An antibody Fv against a DUF5017 domain-containing protein

The target was a DUF5017 domain-containing protein from Flavobacteriales, possibly just one domain of it. The site combined strands bearing charged, polar and aromatic side chains with neighbouring loops that offered phenylalanine rings and exposed backbone.

Target sequence: MKIKFLKTIFLLALGSSMVTSCVGDDDYVIPTVFTYAFNEGFETAPTGSGANEVAIALDGWVNFNATSTRLWHARSFSNNIYAEFSSFFSATGSNDEAWLITPAIDLTTTTGEALSFVTKTRFANGNPLTVFIATDYDGTTAGIATATWMPLSFVSPSANDVFVSSGAIDISSINSDNVRIAFKYTGSRAGVTTTLQLDNVKISKN

Starting Fv: VH: EVQLLESGGGLVQPGGSLRLSCAASGFTVYDYWMAWVRQAPGKGLEWVSLLFPKTGTTYYADSVKGRFTISRDNSKNTLFLQMNRLRVEDTAVYFCVRTEVSVDTDETLWGRGTLVTVSS VL: DIQMTQSPSTLSASVGDRVTMTCRASQTESSWLAWYQQKPGKAPKLLIYQDTKLQSGIPSRFSGSGSGTEFTLTISSLQPDDVATYYCQQYDQAMTFGLGTKVEIK

Co-folded model of the target and the binder:
Amino acid sequence: MKIKFLKTIFLLALGSSMVTSCVGDDDYVIPTVFTYAFNEGFETAPTGSGANEVAIALDGWVNFNATSTRLWHARSFSNNIYAEFSSFFSATGSNDEAWLITPAIDLTTTTGEALSFVTKTRFANGNPLTVFIATDYDGTTAGIATATWMPLSFVSPSANDVFVSSGAIDISSINSDNVRIAFKYTGSRAGVTTTLQLDNVKISKN
Amino acid sequence: EVQLLESGGGLVQPGGSLRLSCAASGFTVYDYWMAWVRQAPGKGLEWVSLLFPKTGTTYYADSVKGRFTISRDNSKNTLFLQMNRLRVEDTAVYFCVRTEVSVDTDETLWGRGTLVTVSS
Amino acid sequence: DIQMTQSPSTLSASVGDRVTMTCRASQTESSWLAWYQQKPGKAPKLLIYQDTKLQSGIPSRFSGSGSGTEFTLTISSLQPDDVATYYCQQYDQAMTFGLGTKVEIK
């Protein structure tokens, strides 16, 4: 696919004044302006309530717990939907290794890529989140154990109850059509039970 | 027998301090979420503080933050609530609570409560 | 923070009546809901946990249900022993209580 064109998306004000800006300039096309190679805000994920968890099942995403049965699930607060996991709600004696993995992302046609996301903690008693990038993941749950997951450094919340930016994570050296970002929650009912919320997973591009 | 026995309540002037104790038997306080919940006379229940199993991480309601301290002594299997700079609105029955709730069980256990009266 | 709104504040009914009371959470944030019964001078007694599960030893005339942000406690046939104040409580590691529904017999 050729990412091309440069367009500012206008709300159509169907007055004659809108579109006629730069006479004499022959660019335009600006592609549909698209500041992101990947952008997931979880806004279409169905949410649960109370004890009912609705697992994230967005197209192309992998959601898997390697040591138990609970999955990353969508919740809502203040008209915002986000992904969540917390071992506080897990069965007695259980351990959690919950993986949330993006669809395959093609970064072969873009440059200057940076990953960002936001996280929020509640009732933190440890740091359960590790974030990885891979290019050899096959999209299967069995493939999680065999892929080469490279850990990424990111900014974590220092206080509960506020979404904090990860910072911009330079991934521009990765040239693959099968880029995967993985969010791994490691916790247990008797150990780390921090409630972790994840939102606005984005890969920016030039 | 699994029990929680609170003590240390009484009458105190505003600005004073009290320390509540909760002796546990039949289980190990270290392994459970422990809480203090209070009830002012004629009013509803209000969560005060939480102590996590093992790590001992603590959380407080905004109304008591900075004034109250939850703690435990594992050698005595006892939970404490140190209450400083007491106010009239802290007048309540204080319950010690074990709040272990999972998908398979609910083992929530309440003590009988101890009355704290803050009055000039 | 999640707020719990209970209604009605007081409910009067006859023995044998089906009674319902509601608890409304302000948000759908992750939490489990419990229902407690409290009689004067006594500690609260757990009736329902995890939204709908009946605690061991509680009569089957008590039931809990919930959808979205609204949860309901039902007593299918009110008995004299059910005169009490009923609290909903959210487990979000902290214990957030509603203000209670007082149940009386006419």
């Amino acid at each position: 696919m050729k990412i091309k064109f440069l367009k500012t998306i206008f709300l159509l004000a169907l007055g004659s004044s809108m579109v006629t800006s730069c006479v004499g300039d022959d660019d335009y096309v600006i592609p549909t302006v698209f500041t992101y190679a990947f952008n997931e805000g979880f806004e279409t994920a169905p949410t649960g309530s109370g004890a009912n968890e609705v697992a994230i099942a967005l197209d192309g995403w992998v959601n898997f717990n390697a040591t138990s049965t609970r999955l990353w699930h969508a919740r809502s607060f203040s008209n915002n939907i986000y992904a969540e996991f917390s071992s506080f709600f897990s069965a007695t004696g259980s351990n959690d290794e919950a993986w949330l993995i993006t669809p395959a992302i093609d970064l072969t046609t873009t440059t200057g890529e940076a990953l960002s996301f936001v996280t929020k903690t509640r009732f933190a008693n440890g740091n359960p989140l590790t974030v990885f990038i891979a290019t050899d993941y096959d999209g299967t749950t069995a493939g999680i154990a065999t892929a080469t997951w490279m850990p990424l450094s990111f900014v974590s919340p220092s206080a509960n109850d506020v979404f904090v930016s990860s910072g911009a994570i330079d991934i521009s050296s990765i040239n693959s059509d099968n880029v995967r970002i993985a969010f791994k929650y490691t916790g247990s009912r008797a150990g780390v039970t921090t409630t972790l919320q994840l939102d606005n997973v984005k890969i920016s591009k030039n | 027998e699994v029990q929680l026995l609170e003590s240390g309540g009484g009458l105190v002037q505003p600005g004073g301090s009290l320390r509540l104790s909760c002796a546990a038997s039949g289980f190990t306080v270290y392994d459970y979420w422990m809480a203090w919940v209070r009830q002012a006379p004629g009013k509803g229940l209000e969560w005060v503080s939480l102590l996590f199993p093992k790590t001992g991480t603590t959380y407080y309601a905004d109304s008591v933050k900075g004034r109250f301290t939850i703690s435990r002594d594992n050698s005595k299997n006892t939970l404490f609530l140190q209450m400083n700079r007491l106010r009239v609105e802290d007048t309540a029955v204080y319950f010690c609570v074990r709040t272990e709730v999972s998908v398979d069980t609910d083992e929530t256990l309440w003590g009988r409560g101890t009355l704290v009266t803050v009055s000039s | 923070d999640i707020q719990m709104t209970q209604s009605p504040s007081t409910l009067s009914a006859s023995v044998g009546d089906r009674v319902t009371m509601t608890c409304r959470a302000s948000q759908t944030e992750s939490s489990w809901l419990a229902w407690y019964q409290q009689k004067p001078g006594k500690a609260p007694k757990l009736l329902i946990y995890q939204d709908t599960k009946l605690q061991s030893g509680i009569p089957s005339r008590f039931s809990g249900s919930g959808s979205g942000t609204e949860f309901t406690l039902t007593i299918s046939s009110l008995q004299p022993d059910d005169v009490a104040t009923y609290y909903c409580q959210q487990y979000d590691q902290a214990m957030t209580f509603g203000l209670g529904t007082k149940v009386e017999i006419k």

All structures and outcomes here were computed, and none was tested by experiment. Numbering runs sequentially along each chain and follows no antibody scheme. Binder residues are marked VH or VL, and unmarked residues belong to the target. Each round made one substitution in the working design, the best up to that point, and was judged against it.

In the first round, our model estimated that VL Ser30Tyr, in CDR-L1, left binding about the same. The serine had hydrogen-bonded to Arg75 and Glu84 and packed against Arg75 and Phe89. The tyrosine only grazed Gly50 and Arg75, and VH Trp33 lost its packing on Arg189. The contacts did not explain why these losses cost so little. The serine was retained.

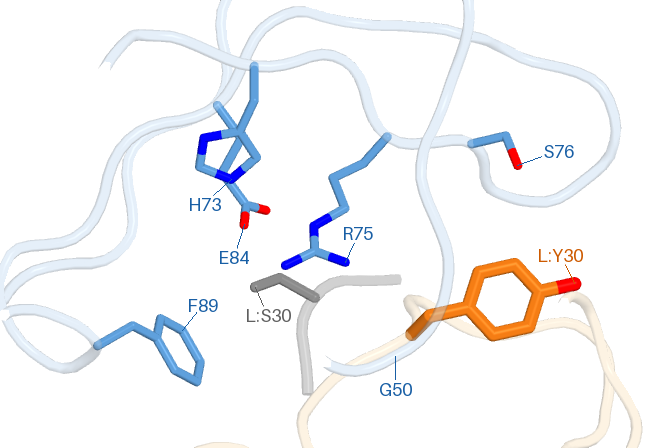
VL Ser30Tyr near Gly50, Arg75, Glu84 and Phe89, with the old side chain in gray, the new one in orange and target residues in blue. Only one of the repeated predictions is pictured each time, with dashes for its possible hydrogen bonds; the text follows the consensus of the predictions, so the two can differ.

VL Asp51Glu, in CDR-L2, gave a predicted gain in affinity. The aspartate had packed on Gly50 and Ala51 and hydrogen-bonded to the Ala51 backbone. Glutamate kept that bond and the Gly50 contact, and VL Trp32 now also rested on Gly50. However, VL Thr28 lost its bond to the Ser76 backbone, and VL Ser30 let go of Arg75 and Phe89. The longer side chain may have seated the light chain more comfortably on the Gly50 loop, though the evidence was mixed. This became the working design.

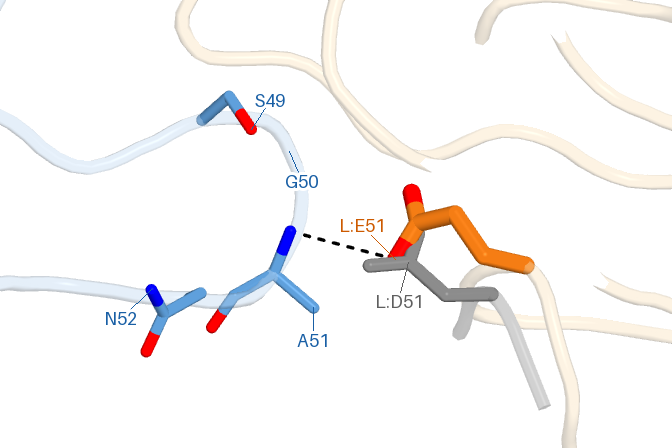
VL Asp51Glu beside target residues Ser49, Gly50, Ala51 and Asn52.

With VH Thr57Arg, in CDR-H2, predicted binding went down. Both threonine and arginine packed on Asn125, so the added length and charge found no new partner. Meanwhile, nearby VH Tyr59 lost its hydrogen bond to Asn160, a plausible source of the penalty. Threonine stayed.

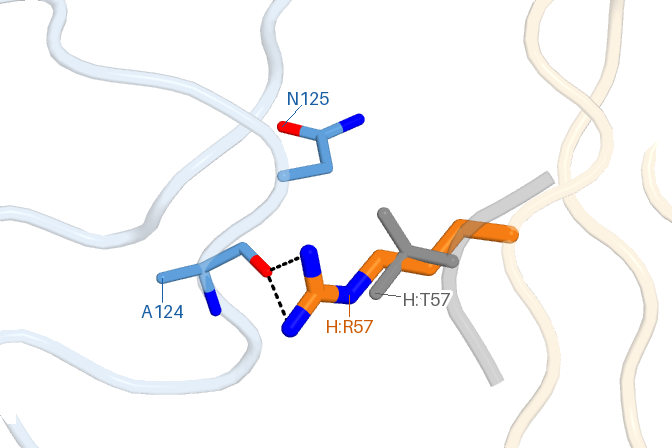
VH Thr57Arg with target residues Ala124 and Asn125.

When VL Asp92Tyr was introduced in CDR-L3, the computed verdict was impaired binding. The aspartate had formed a salt bridge with Arg122 and packed on Phe123. Tyrosine lay against Phe89 and Arg122, but a neutral ring could not replace the charge pairing, which was probably worth more here than aromatic contact. The substitution was dropped.

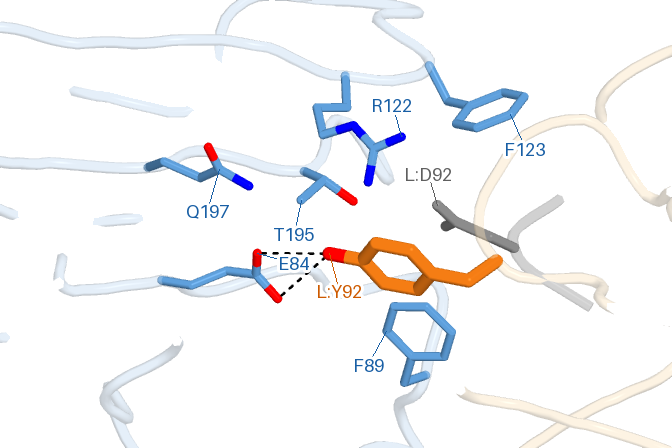
VL Asp92Tyr among target residues including Phe89, Arg122 and Phe123.

What happened with VH Ser102Gly, in CDR-H3, was that predicted binding went up. The serine had packed on Ala91, whereas glycine made no lasting contact with the target. Two residues away, though, VH Glu100 gained a salt bridge to Arg189. Glycine permits backbone angles that other residues resist, and it may have let the loop bring that acid into position. It was carried forward.

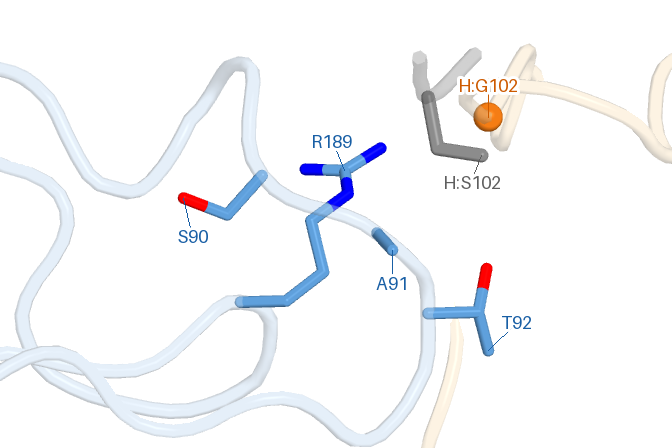
VH Ser102Gly near target residues Ser90, Ala91, Thr92 and Arg189.

The model estimated that VH Phe52Tyr, in CDR-H2, made little difference to binding. Either ring packed on Asn125. The tyrosine added a hydrogen bond to the Phe123 backbone, and VL Gln93 gained bonds to Thr193 and Thr195. Polar groups give up water to make such bonds, which may be why they brought no clear benefit. The working design kept phenylalanine.

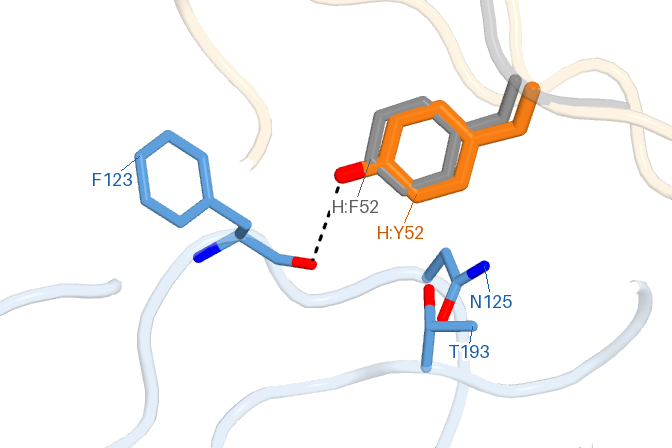
VH Phe52Tyr with target residues Phe123, Asn125 and Thr193.

VH Trp33His, in CDR-H1, brought a predicted affinity gain. Tryptophan had packed on Phe88, Arg189 and Thr193. Histidine still packed on Phe88 and Thr193 and now hydrogen-bonded to Arg189 and Thr193. VH Phe52 also reached Phe123 and VL Gln93 bonded to Thr195, although VH Val103 left Ala91. A smaller, more polar ring seemed to suit this partly polar patch and perhaps made room for its neighbours. Histidine entered the working design.

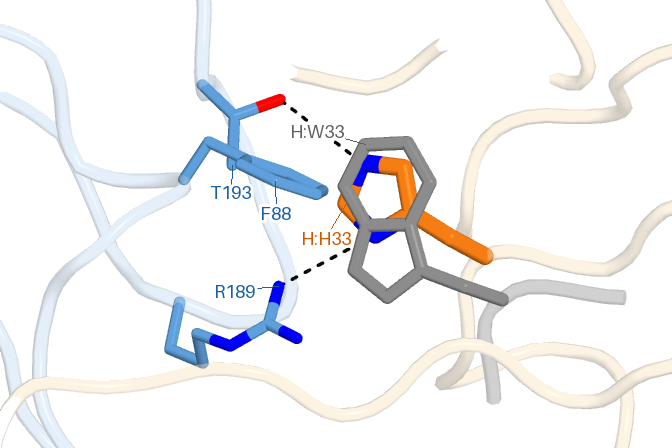
VH Trp33His with target residues Phe88, Arg189 and Thr193.

For VH Val103Pro, in CDR-H3, predicted binding stayed roughly where it was. Valine had been resting on Arg70, and proline rested on Ala91 instead. One small nonpolar contact replaced another, apparently an even trade, and valine remained.

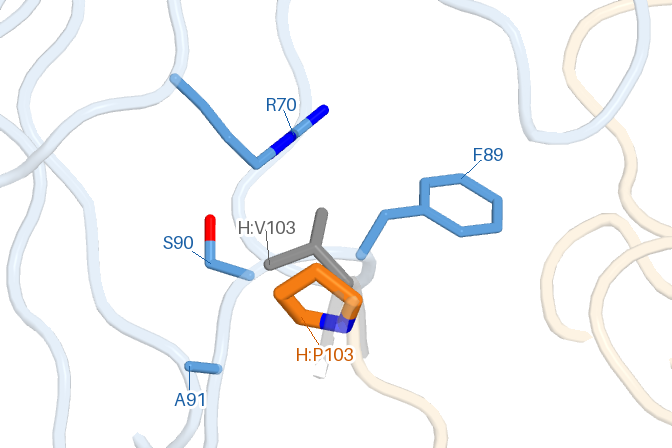
VH Val103Pro near target residues Arg70, Phe89, Ser90 and Ala91.

Once VH Tyr59Phe was introduced in CDR-H2, the prediction was a severe impairment of binding. Tyrosine had packed on Phe123 while hydrogen-bonding to Asn160 and the Ala124 backbone. Phenylalanine preserved only the packing. VH His33 also lost its packing on Thr193 and VH Phe52 on Phe123, while VH Val103 picked up Ser90. Since only a hydroxyl had been removed, that group very likely anchored this side of the interface. Tyrosine was kept.

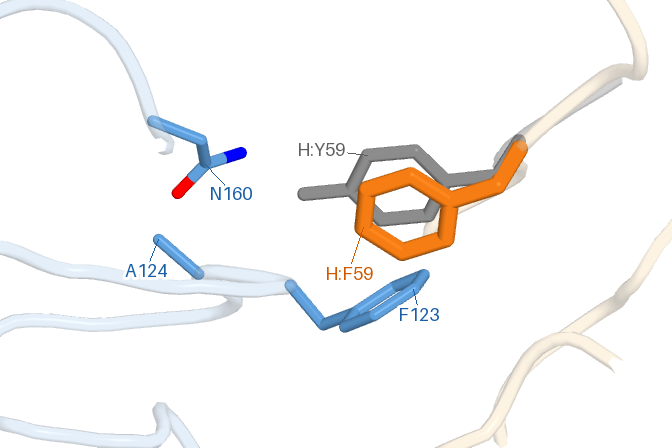
VH Tyr59Phe with target residues Phe123, Ala124 and Asn160.

The effect of VL Gln93Gly, in CDR-L3, was that predicted binding rose. Glutamine had packed on Phe88 and Phe123 and hydrogen-bonded to Thr195 and the Thr193 backbone, whereas glycine merely brushed those rings. The gains appeared in the heavy chain, where VH Phe52 met Phe88, VH Val101 met Phe89 and VH Val103 returned to Ala91, although VH His33 lost its packing on Thr193. Removing the side chain may have let the Fv settle more snugly around the aromatic loop. Glycine was adopted.

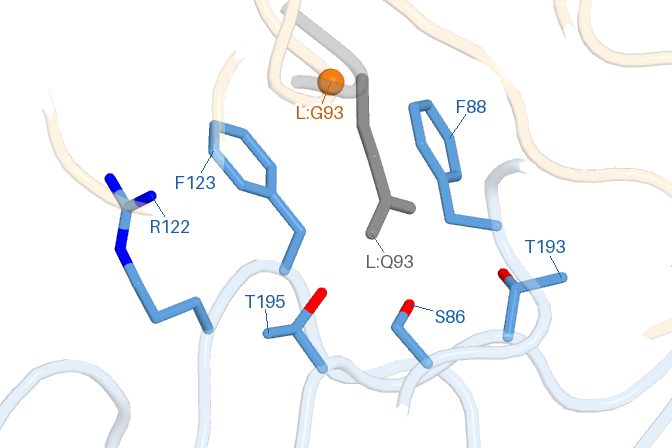
VL Gln93Gly near target residues including Phe88, Phe123, Thr193 and Thr195.

By the model's estimate, VL Gln27Tyr, in CDR-L1, left binding essentially unchanged. Glutamine and tyrosine both packed on Phe77, suggesting that this contact did not need an aromatic partner. The glutamine stayed.

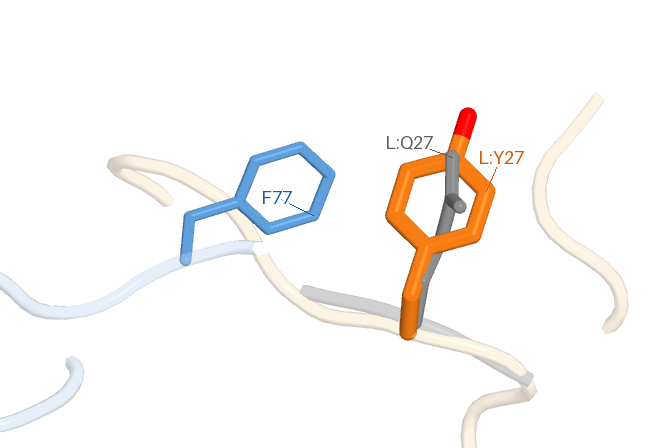
VL Gln27Tyr beside target residue Phe77.

VL Ser30Arg, in CDR-L1, produced a large predicted loss of affinity. The serine's hydrogen bond to Glu84 gave way to arginine packing on Phe89, with no salt bridge to Glu84. Further off, VH Phe52 lost Phe88, and VH Asp104 lost its packing on Ala91 and its bond to the Thr92 backbone. Tyrosine had been tolerated here in the starting design despite being large and also giving up the Glu84 bond. The likelier problem was therefore a positive charge near Arg75, perhaps shifting the whole Fv. Serine was again retained.

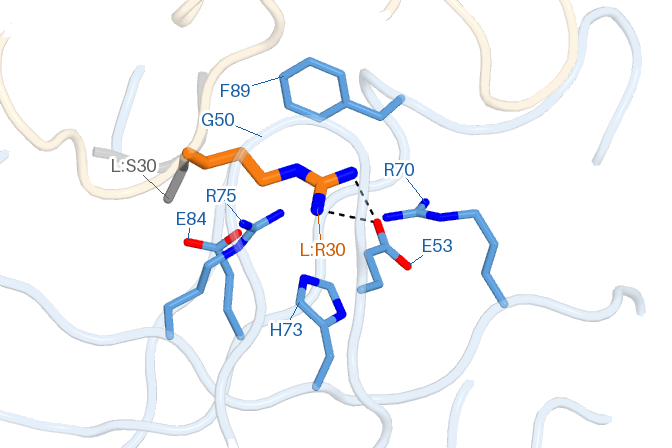
VL Ser30Arg among target residues including Arg70, Arg75, Glu84 and Phe89.

With VL Glu29His, also in CDR-L1, predicted binding fell. Glutamate had formed salt bridges with Lys120 and Arg122, a hydrogen bond to Gln197 and another from its backbone to Arg122. Histidine kept only the packing on Phe77 and Arg122. The acid had sat close to the like charge of Asp161, but its pairing with the basic residues apparently outweighed that repulsion. The substitution was set aside.

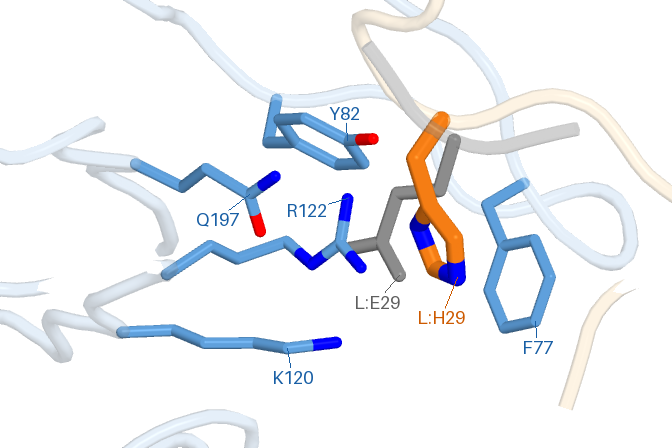
VL Glu29His with target residues Phe77, Tyr82, Lys120, Arg122 and Gln197.

When VH Glu100Ser was introduced in CDR-H3, the computed verdict was weaker binding. Glutamate had hydrogen-bonded to Thr92 and formed a salt bridge with Arg189, while the short, neutral serine scarcely reached Arg189. This supported the idea that the same salt bridge underlay the benefit of VH Ser102Gly. Glutamate was kept.

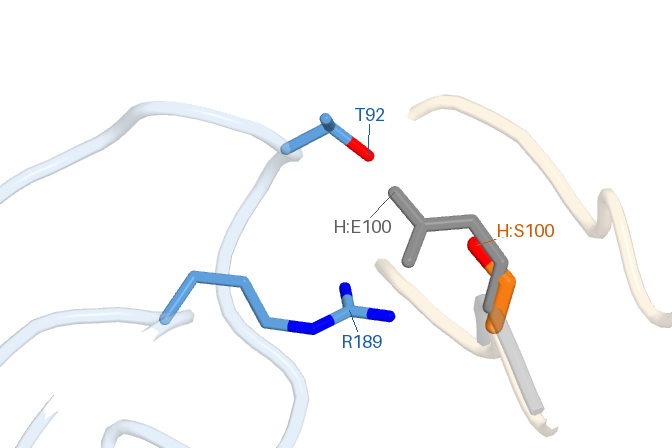
VH Glu100Ser with target residues Thr92 and Arg189.

The best design overall thus carried VH Trp33His, VH Ser102Gly, VL Asp51Glu and VL Gln93Gly. It was predicted to bind far better than the starting Fv, and its interface was modelled with confidence.

Final Fv: VH: EVQLLESGGGLVQPGGSLRLSCAASGFTVYDYHMAWVRQAPGKGLEWVSLLFPKTGTTYYADSVKGRFTISRDNSKNTLFLQMNRLRVEDTAVYFCVRTEVGVDTDETLWGRGTLVTVSS VL: DIQMTQSPSTLSASVGDRVTMTCRASQTESSWLAWYQQKPGKAPKLLIYQETKLQSGIPSRFSGSGSGTEFTLTISSLQPDDVATYYCQQYDGAMTFGLGTKVEIK

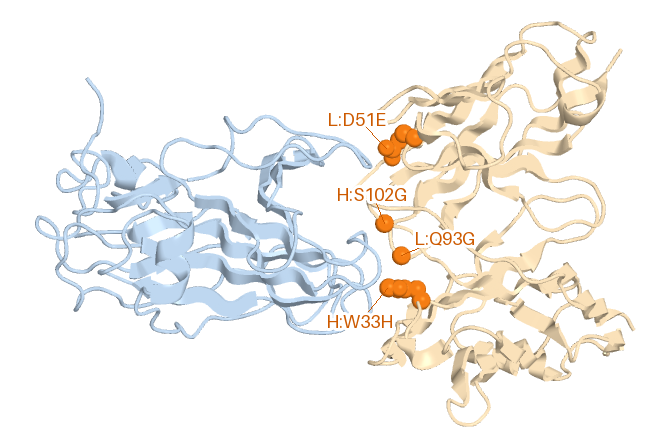
The final complex, with the target in pale blue, the binder in pale orange and side chains that differ from the start as orange spheres.

For this target, the predictions favored acids facing the basic residues: VL Glu29 at Lys120 and Arg122, VL Asp92 at Arg122, and VH Glu100 at Arg189. They strongly favored tyrosine at VH 59, with its ring on Phe123 and its hydroxyl reaching Asn160 and the Ala124 backbone. Glutamate was preferred to aspartate at VL 51, against the Gly50 loop. Histidine was preferred to tryptophan at VH 33, though only its packing on Phe88 persisted in the final model. Glycine was favored at VH 102 and VL 93, apparently because it let other residues reach Arg189 and the loop bearing Phe88 and Phe89.

The predictions argued against neutralizing the salt-bridging acids, removing the VH Tyr59 hydroxyl, or placing arginine at VL 30 or VH 57. Tyrosine at VL 27, VL 30 or VH 52 and proline at VH 103 were tolerated but offered no clear predicted gain.